# Nanobody design against an archaeal ABM domain-containing protein

The target was an ABM domain-containing protein from Archaea.

Target sequence: MINVGLYYRVKKGHEEEFERTFNSVMAMIKSSGMGIKEVRLYRDVNDPQQYMIFTEWESLEKFKDFIASRPFKETTEYGKSILEEMPKNRIFMNETSI

Starting nanobody (both chains are numbered sequentially, not by an antibody scheme): EVQLQASGGGFVQPGGSLRLSCAASGATDGYAFMGWFRQAPGKEREFVSAISTEDPSTHYYADSVKGRFTISRDNSKNTVYLQMNSLRAEDTATYYCAWIRLGGYFVGKVYWGQGTQVTVSS

The two are predicted to dock like this:
């Protein structure tokens, strides 16, 4: 299992739009068989423009397939209209020994 | 802008069938999905099914409808269909057609149609 944080900075005034739209998109993605097991949306308590999406993947290979996919790589005018910057990601291994 | 027109809802007994359809018009270019969500009273809107606008072989189903519902599309008309078989009481909901335009890091925009009621009851 691999954990990946996806980080988004949303333009002021677009936060609710981002939340609503993203929940619908991720509901579809969880059903897609891409190997995503868990999805949760978090907002920074000290910075209401900053979001993190916690994801859990079956494997690093499944995540690599996702980041090579068209929706991950492509930029749209809509994305540019609601985001202040390019999204970022960080990849974590579960280091639980017990 | 994308406009969506859905039809085909109604009343049916358990075990029955209905076919929903949704026609899209407007700015329908780009990587997108067309599909269906549903919302029962007092519950959150949930994903039902979607199909890629670029590759009809790419389609998805929520686990609760797999094997009972079939999504398809008419590529020449920007129209999707949801064939709902073996309907159950828990399928009772307002069904919403959606056009899901995807972009970088799955940052998308969802266009919603008007809901159509599906009621499954004896």
């Amino acid at each position: 299992m691999i954990n990946v944080g996806l980080y988004y900075r949303v333009k002021k005034g677009h936060e609710e739009e981002f939340e609503r739209t993203f929940n619908s998109v991720m509901a579809m993605i969880k059903s897609s068989g891409m190997g995503i097991k868990e999805v949760r949306l978090y907002r920074d308590v000290n910075d209401p423009q900053q979001y993190m999406i916690f994801t859990e993947w079956e494997s690093l290979e499944k995540f690599k397939d996702f980041i090579a996919s068209r929706p991950f790589k492509e930029t749209t005018e809509y994305g540019k209209s609601i985001l202040e910057e390019m999204p970022k990601n960080r990849i974590f291994m579960n280091e639980t020994s017990i | 802008e994308v406009q969506l027109q859905a039809s085909g809802g109604g009343f049916v007994q358990p075990g029955g069938s209905l076919r929903l359809s949704c026609a899209a018009s407007g700015a329908t270019d780009g990587y997108a999905f067309m599909g269906w969500f549903r919302q029962a009273p007092g519950k959150e809107r949930e994903f039902v099914s979607a199909i890629s606008t670029e590759d009809p072989s790419t389609h998805y189903y929520a686990d609760s409808v797999k094997g009972r519902f079939t999504i398809s599309r008419d590529n020449s008309k920007n129209t999707v269909y949801l064939q709902m078989n073996s309907l159950r009481a828990e399928d009772t909901a307002t069904y919403y057609c959606a056009w899901i335009r995807l972009g970088g890091y799955f940052v998308g925009k969802v266009y919603w149609g008007q809901g159509t009621q599906v009621t499954v009851s004896s």

All structures and outcomes here were computed rather than measured, with each effect inferred by comparing predicted interfaces.

Variant 1. V107D, in CDR3, decreased predicted affinity. Val107 had packed against the target's Tyr8, Tyr78, Ile82 and Leu83. Aspartate exchanged these contacts for a backbone hydrogen bond to target Thr76 and packing on Gly79. A carboxylate probably suited this largely nonpolar patch poorly, and the starting design remained the running best.

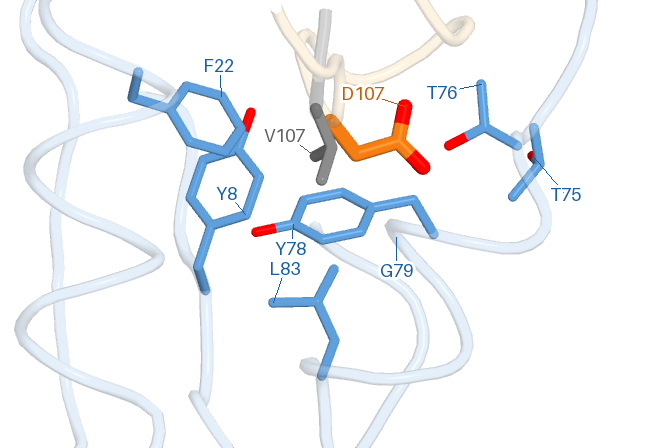
V107D near target Tyr8, Thr76, Tyr78 and Leu83, with the old side chain gray, the new one orange and target residues blue. The close-ups each come from a single predicted structure, whose polar contacts are dashed; the description keeps to bonds found in a majority of the models.

Variant 2. The CDR3 pair I100R/Y105A sharply decreased predicted affinity. Ile100 had rested on target Met28, while Tyr105 had packed on the target's Tyr8, Phe72, Met86 and Pro87 and hydrogen-bonded through its backbone to Tyr8 and Phe72. The variant could not be placed reliably on the target. Either the charge beside methionine or the shortened side chain might have been responsible.

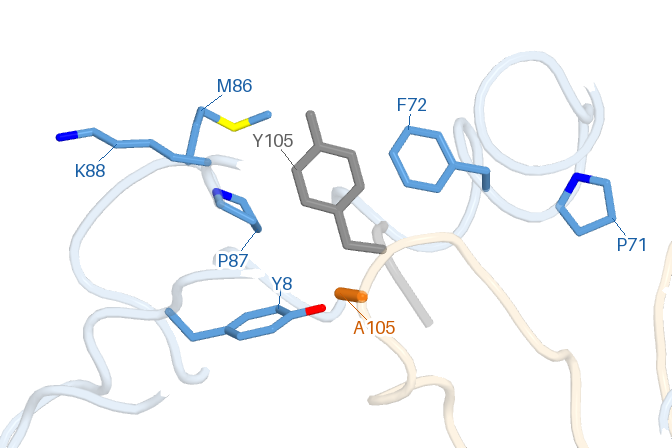
Y105A with target Tyr8, Phe72, Met86 and Pro87.

Variant 3. With Y105P/K109A, both in CDR3, predicted affinity increased greatly. Pro105 kept the backbone hydrogen bond to target Tyr8 and packed on Phe66 and Phe72, giving up Met86, Pro87 and the bond to Phe72. Ala109 touched target Tyr78, as lysine had. The binder's Phe33, Arg101 and Leu102 gained contacts with target Pro71, Tyr78 and Phe72, respectively. Proline may have stiffened the loop in a favorable shape, although this variant alone could not separate the substitutions. Both were carried forward in the new running best.

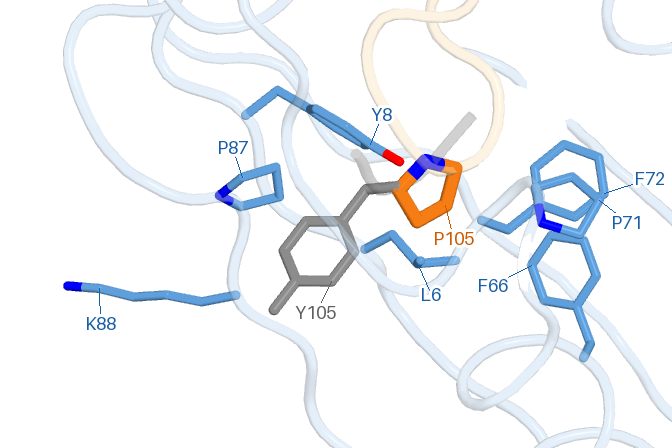
Y105P with target Tyr8, Phe66, Phe72 and Pro87.

Variant 4. R101Y/P105H, again in CDR3, produced a large decrease in predicted affinity. Arg101 had packed on target Tyr78, whereas tyrosine found no stable partner. His105 retained the bond to target Tyr8 but lay against Pro87 instead of Phe66 and Phe72. The salt bridge from binder Glu54 to target Arg70 also disappeared, suggesting that the disturbance spread beyond CDR3.

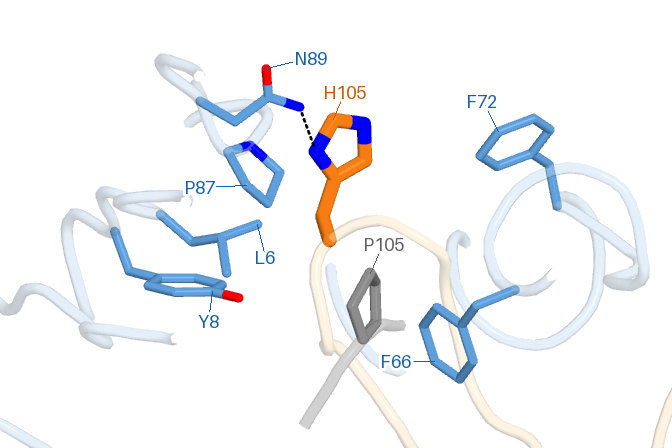
P105H with target Tyr8, Phe66, Phe72 and Pro87.

Variant 5. Predicted affinity decreased steeply with Y31R/V110P. In the running best, Tyr31 of CDR1 had packed on the target's Arg70 and Pro71, and Val110 of CDR3 on its Thr21. No dependable binding arrangement emerged for the variant. The new arginine may have repelled target Arg70, or proline may have distorted the base of CDR3.

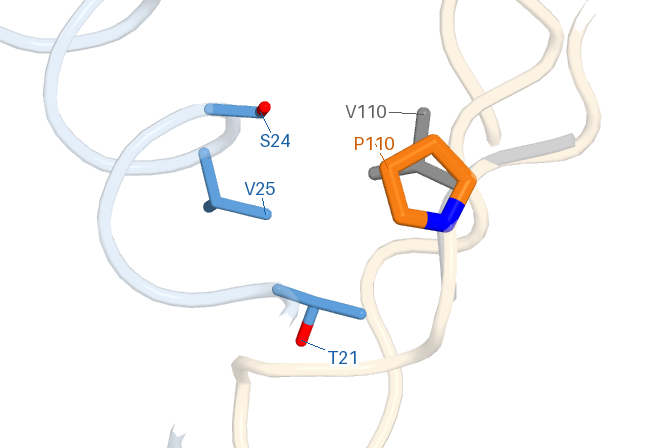
V110P near target Thr21, Ser24 and Val25, with the variant superimposed on the earlier design's pose.

Variant 6. The single CDR3 substitution G103L greatly decreased predicted affinity. Gly103 had formed a backbone-to-backbone hydrogen bond with target Thr76. Leucine lacked that bond and packed on the target's Thr21, Tyr78, Gly79 and Ile82, while binder Arg101 and Val110 lost their contacts with Tyr78 and Thr21. The added bulk seemed to displace neighboring parts of the loop.

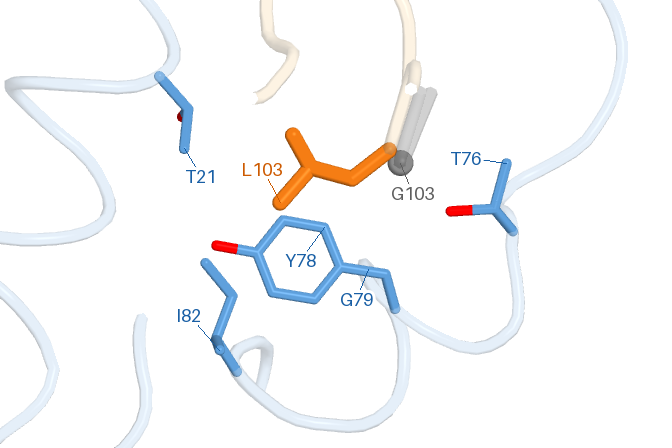
G103L with target Thr21, Thr76, Tyr78, Gly79 and Ile82.

Variant 7. L102N/V110K, in CDR3, also brought a large decrease in predicted affinity. Leu102 had packed on the target's Pro71 and Phe72 and hydrogen-bonded through its backbone to Thr76, and Val110 had touched target Thr21. The modelled complex was too uncertain to assign new contacts. Replacing nonpolar side chains with polar or charged ones plausibly weakened packing at either site.

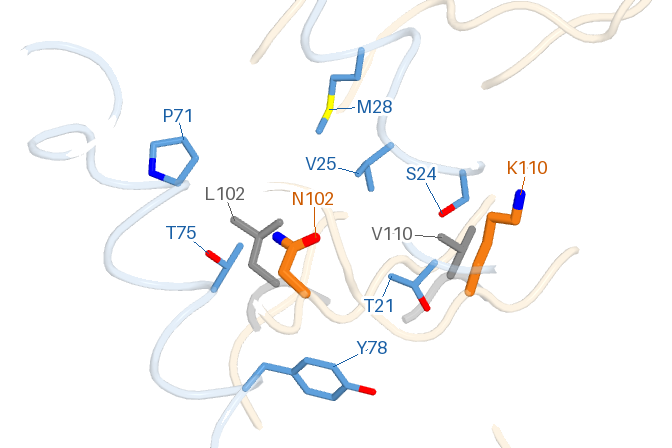
L102N/V110K with target Thr21, Val25, Met28 and Pro71.

Variant 8. For the CDR3 pair L102F/V107P, predicted affinity decreased markedly. Leu102 had lain against the target's Pro71 and Phe72, and Val107 against its Tyr8, Phe18 and Ile82. The variant had no convincing placement. Both replacements were nonpolar, so shape was the likelier problem, whether from a bulky ring at 102 or a constrained backbone at 107.

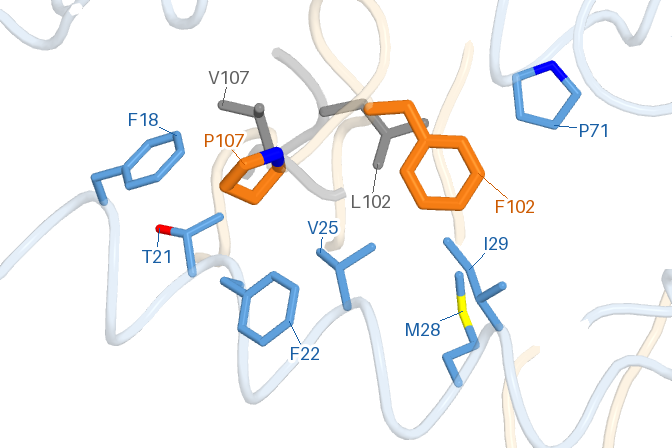
L102F/V107P with target Phe18, Phe22, Val25 and Pro71.

Variant 9. G103Y/P105S, in CDR3, decreased predicted affinity by a wide margin. Tyr103 packed on the target's Tyr78 and Gly79 but lacked glycine's bond to Thr76. Ser105 merely touched target Tyr8, losing proline's hydrogen bond and its packing on Phe66 and Phe72. Binder Leu102 also let go of target Phe72 and Thr76. Crowding at 103, greater flexibility at 105, or both may have unseated the loop.

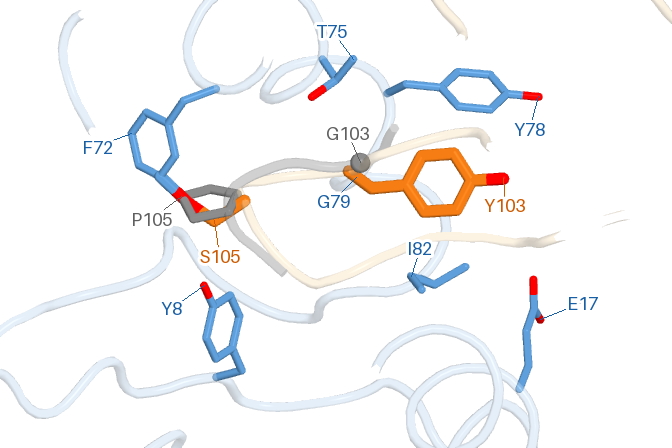
G103Y/P105S with target Tyr8, Phe72, Tyr78 and Gly79.

Variant 10. A large decrease in predicted affinity followed G103I. Isoleucine preserved glycine's backbone bond to target Thr76 and added packing on Tyr78, Gly79, Ile82 and Leu83, while binder Val110 again left target Thr21. Loss of the hydrogen bond therefore could not explain every result at 103. More likely, the loop needed glycine's small size or backbone freedom.

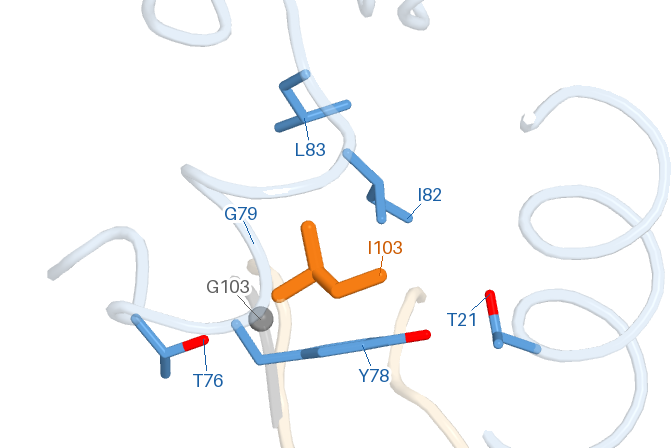
G103I with target Thr76, Tyr78, Gly79, Ile82 and Leu83.

Variant 11. Predicted affinity decreased with F106M, in CDR3. Phe106 had occupied a largely hydrophobic target pocket formed by Leu6, Ile29, Ile36, Val39, Ile53, Thr55 and Phe66. Methionine reached Met26 and Trp57 there but lost Ile29, Ile36 and Val39, and binder Pro105 came away from target Phe66 and Phe72. A flexible chain probably filled the pocket less well than a rigid ring.

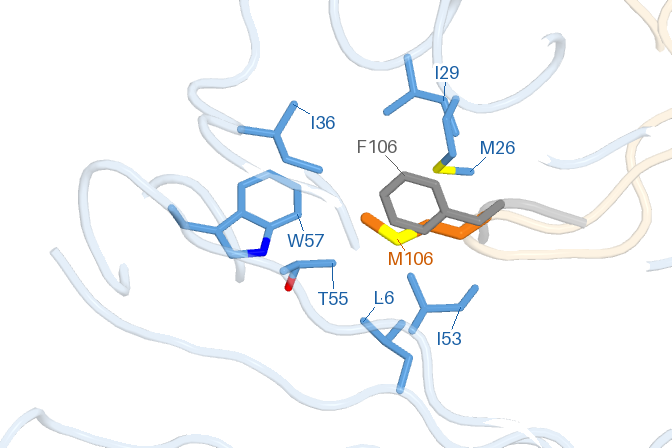
F106M with target Leu6, Met26, Ile29, Ile53 and Trp57.

Variant 12. V107A/G108V, in CDR3, strongly decreased predicted affinity. Ala107 only grazed target Tyr78, abandoning valine's contacts with Tyr8, Phe18 and Ile82. Val108 packed on the target's Thr21 and Val25 in place of glycine's backbone bond to Thr21, and binder Gly103 lost its bond to target Thr76. The pair may have left a gap at one position while crowding the next.

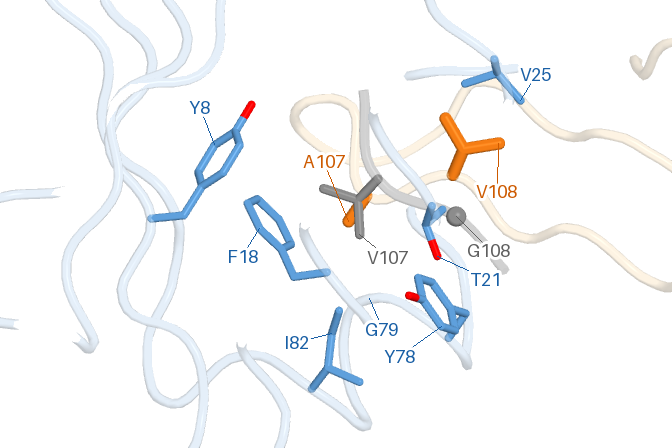
V107A/G108V with target Tyr8, Phe18, Thr21, Val25 and Ile82.

Variant 13. F106L decreased predicted affinity. Leucine kept the target's Leu6, Ile29, Ile53 and Phe66 and added Met26, but lost Ile36, Val39 and Thr55. Binder Pro105 also lost its contact with target Phe72. Together with the methionine result, this suggested that the pocket favored phenylalanine's size and flat shape as well as its hydrophobicity.

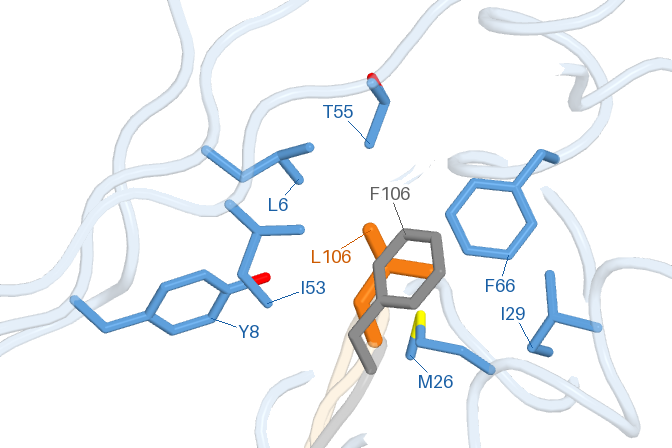
F106L with target Leu6, Met26, Ile29, Ile53 and Phe66.

Variant 14. A109K, which restored the original CDR3 lysine, increased predicted affinity. Both residues packed on target Tyr78, so the contacts did not explain the gain, although a longer side chain might cover the ring better. This variant became the running best. It differed from the start only by Y105P, which isolated proline as the source of the improvement over that design.

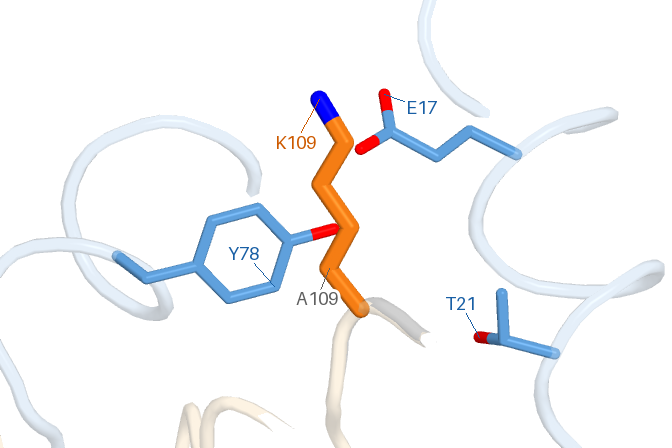
A109K with target Glu17, Thr21 and Tyr78.

Variant 15. With F33E/G108M, predicted affinity decreased sharply. Phe33 of CDR1 had packed on the target's Met28 and Pro71, whereas glutamate formed a salt bridge with Arg70. Met108 of CDR3 replaced glycine's bond to target Thr21 with packing on Ser24, Val25 and Met28. The binder's framework residues Phe37 and Phe47 and CDR2 residue Ala50 each lost a contact with that helix. The new interactions apparently did not compensate for those given up.

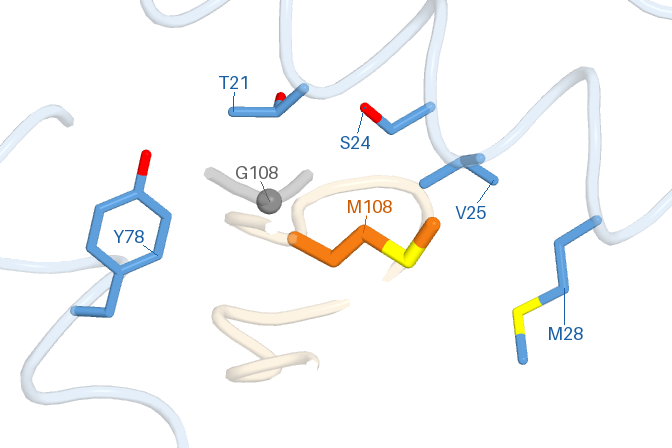
G108M with target Thr21, Ser24, Val25 and Met28.

Variant 16. The CDR3 pair L102M/K109E left predicted affinity essentially unchanged. Met102 kept leucine's packing on target Phe72 and its backbone bond to Thr76, though not the Pro71 contact. Glu109 still packed on target Tyr78 despite lying near the like-charged Glu17. Length may thus have mattered more than charge at 109, unless the substitutions offset each other. Neither was carried forward.

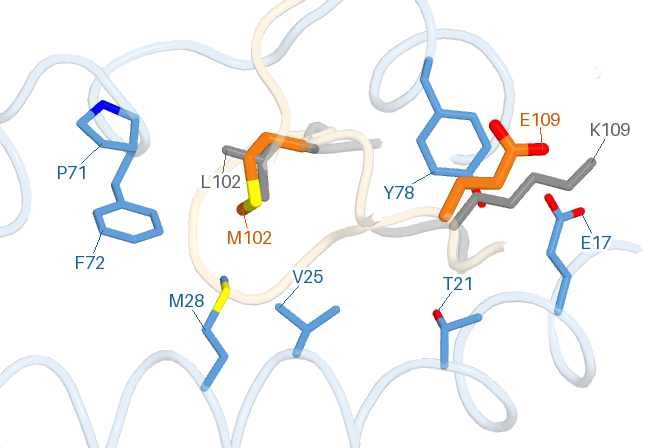
L102M/K109E with target Glu17, Pro71, Phe72 and Tyr78.

The best design overall was variant 14, which carried only Y105P and had a confidently modelled interface and much higher predicted affinity than the start.

Final sequence: EVQLQASGGGFVQPGGSLRLSCAASGATDGYAFMGWFRQAPGKEREFVSAISTEDPSTHYYADSVKGRFTISRDNSKNTVYLQMNSLRAEDTATYYCAWIRLGGPFVGKVYWGQGTQVTVSS

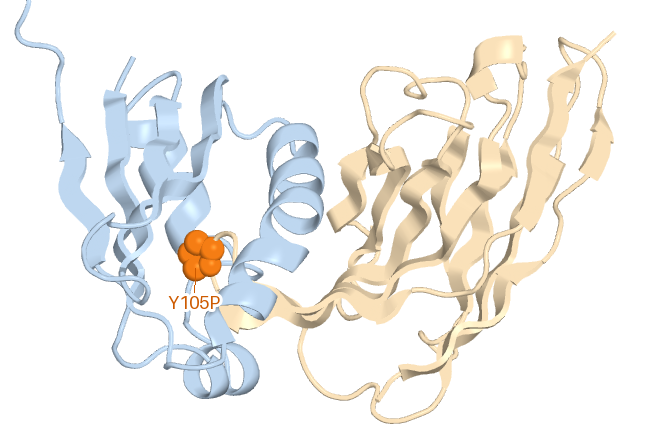
The whole final complex, with the target pale blue, the binder pale orange and the side chain that differs from the start as orange spheres.

For this target, the predictions favored an interface carried mainly by CDR3. Its core was proline at 105 against the target's Tyr8, Phe66 and Phe72, phenylalanine at 106 in the hydrophobic pocket, and valine at 107 against target Tyr8 and Phe18. Glycine was preferred at 103, beside target Thr76, and probably at 108, beside Thr21, though 108 was only changed in pairs. Position 102 accepted leucine or methionine, and lysine did better than alanine at 109.

Around this core, the favored design kept the binder's Phe33, Phe47, Ala50, Tyr60 and Ile100 on target Met28, with Tyr31 and Glu54 at target Arg70, although none was tested alone. The clearest things to avoid were bulk at 103, smaller aliphatic replacements for Phe106 and a negative charge at 107, even where they created new contacts.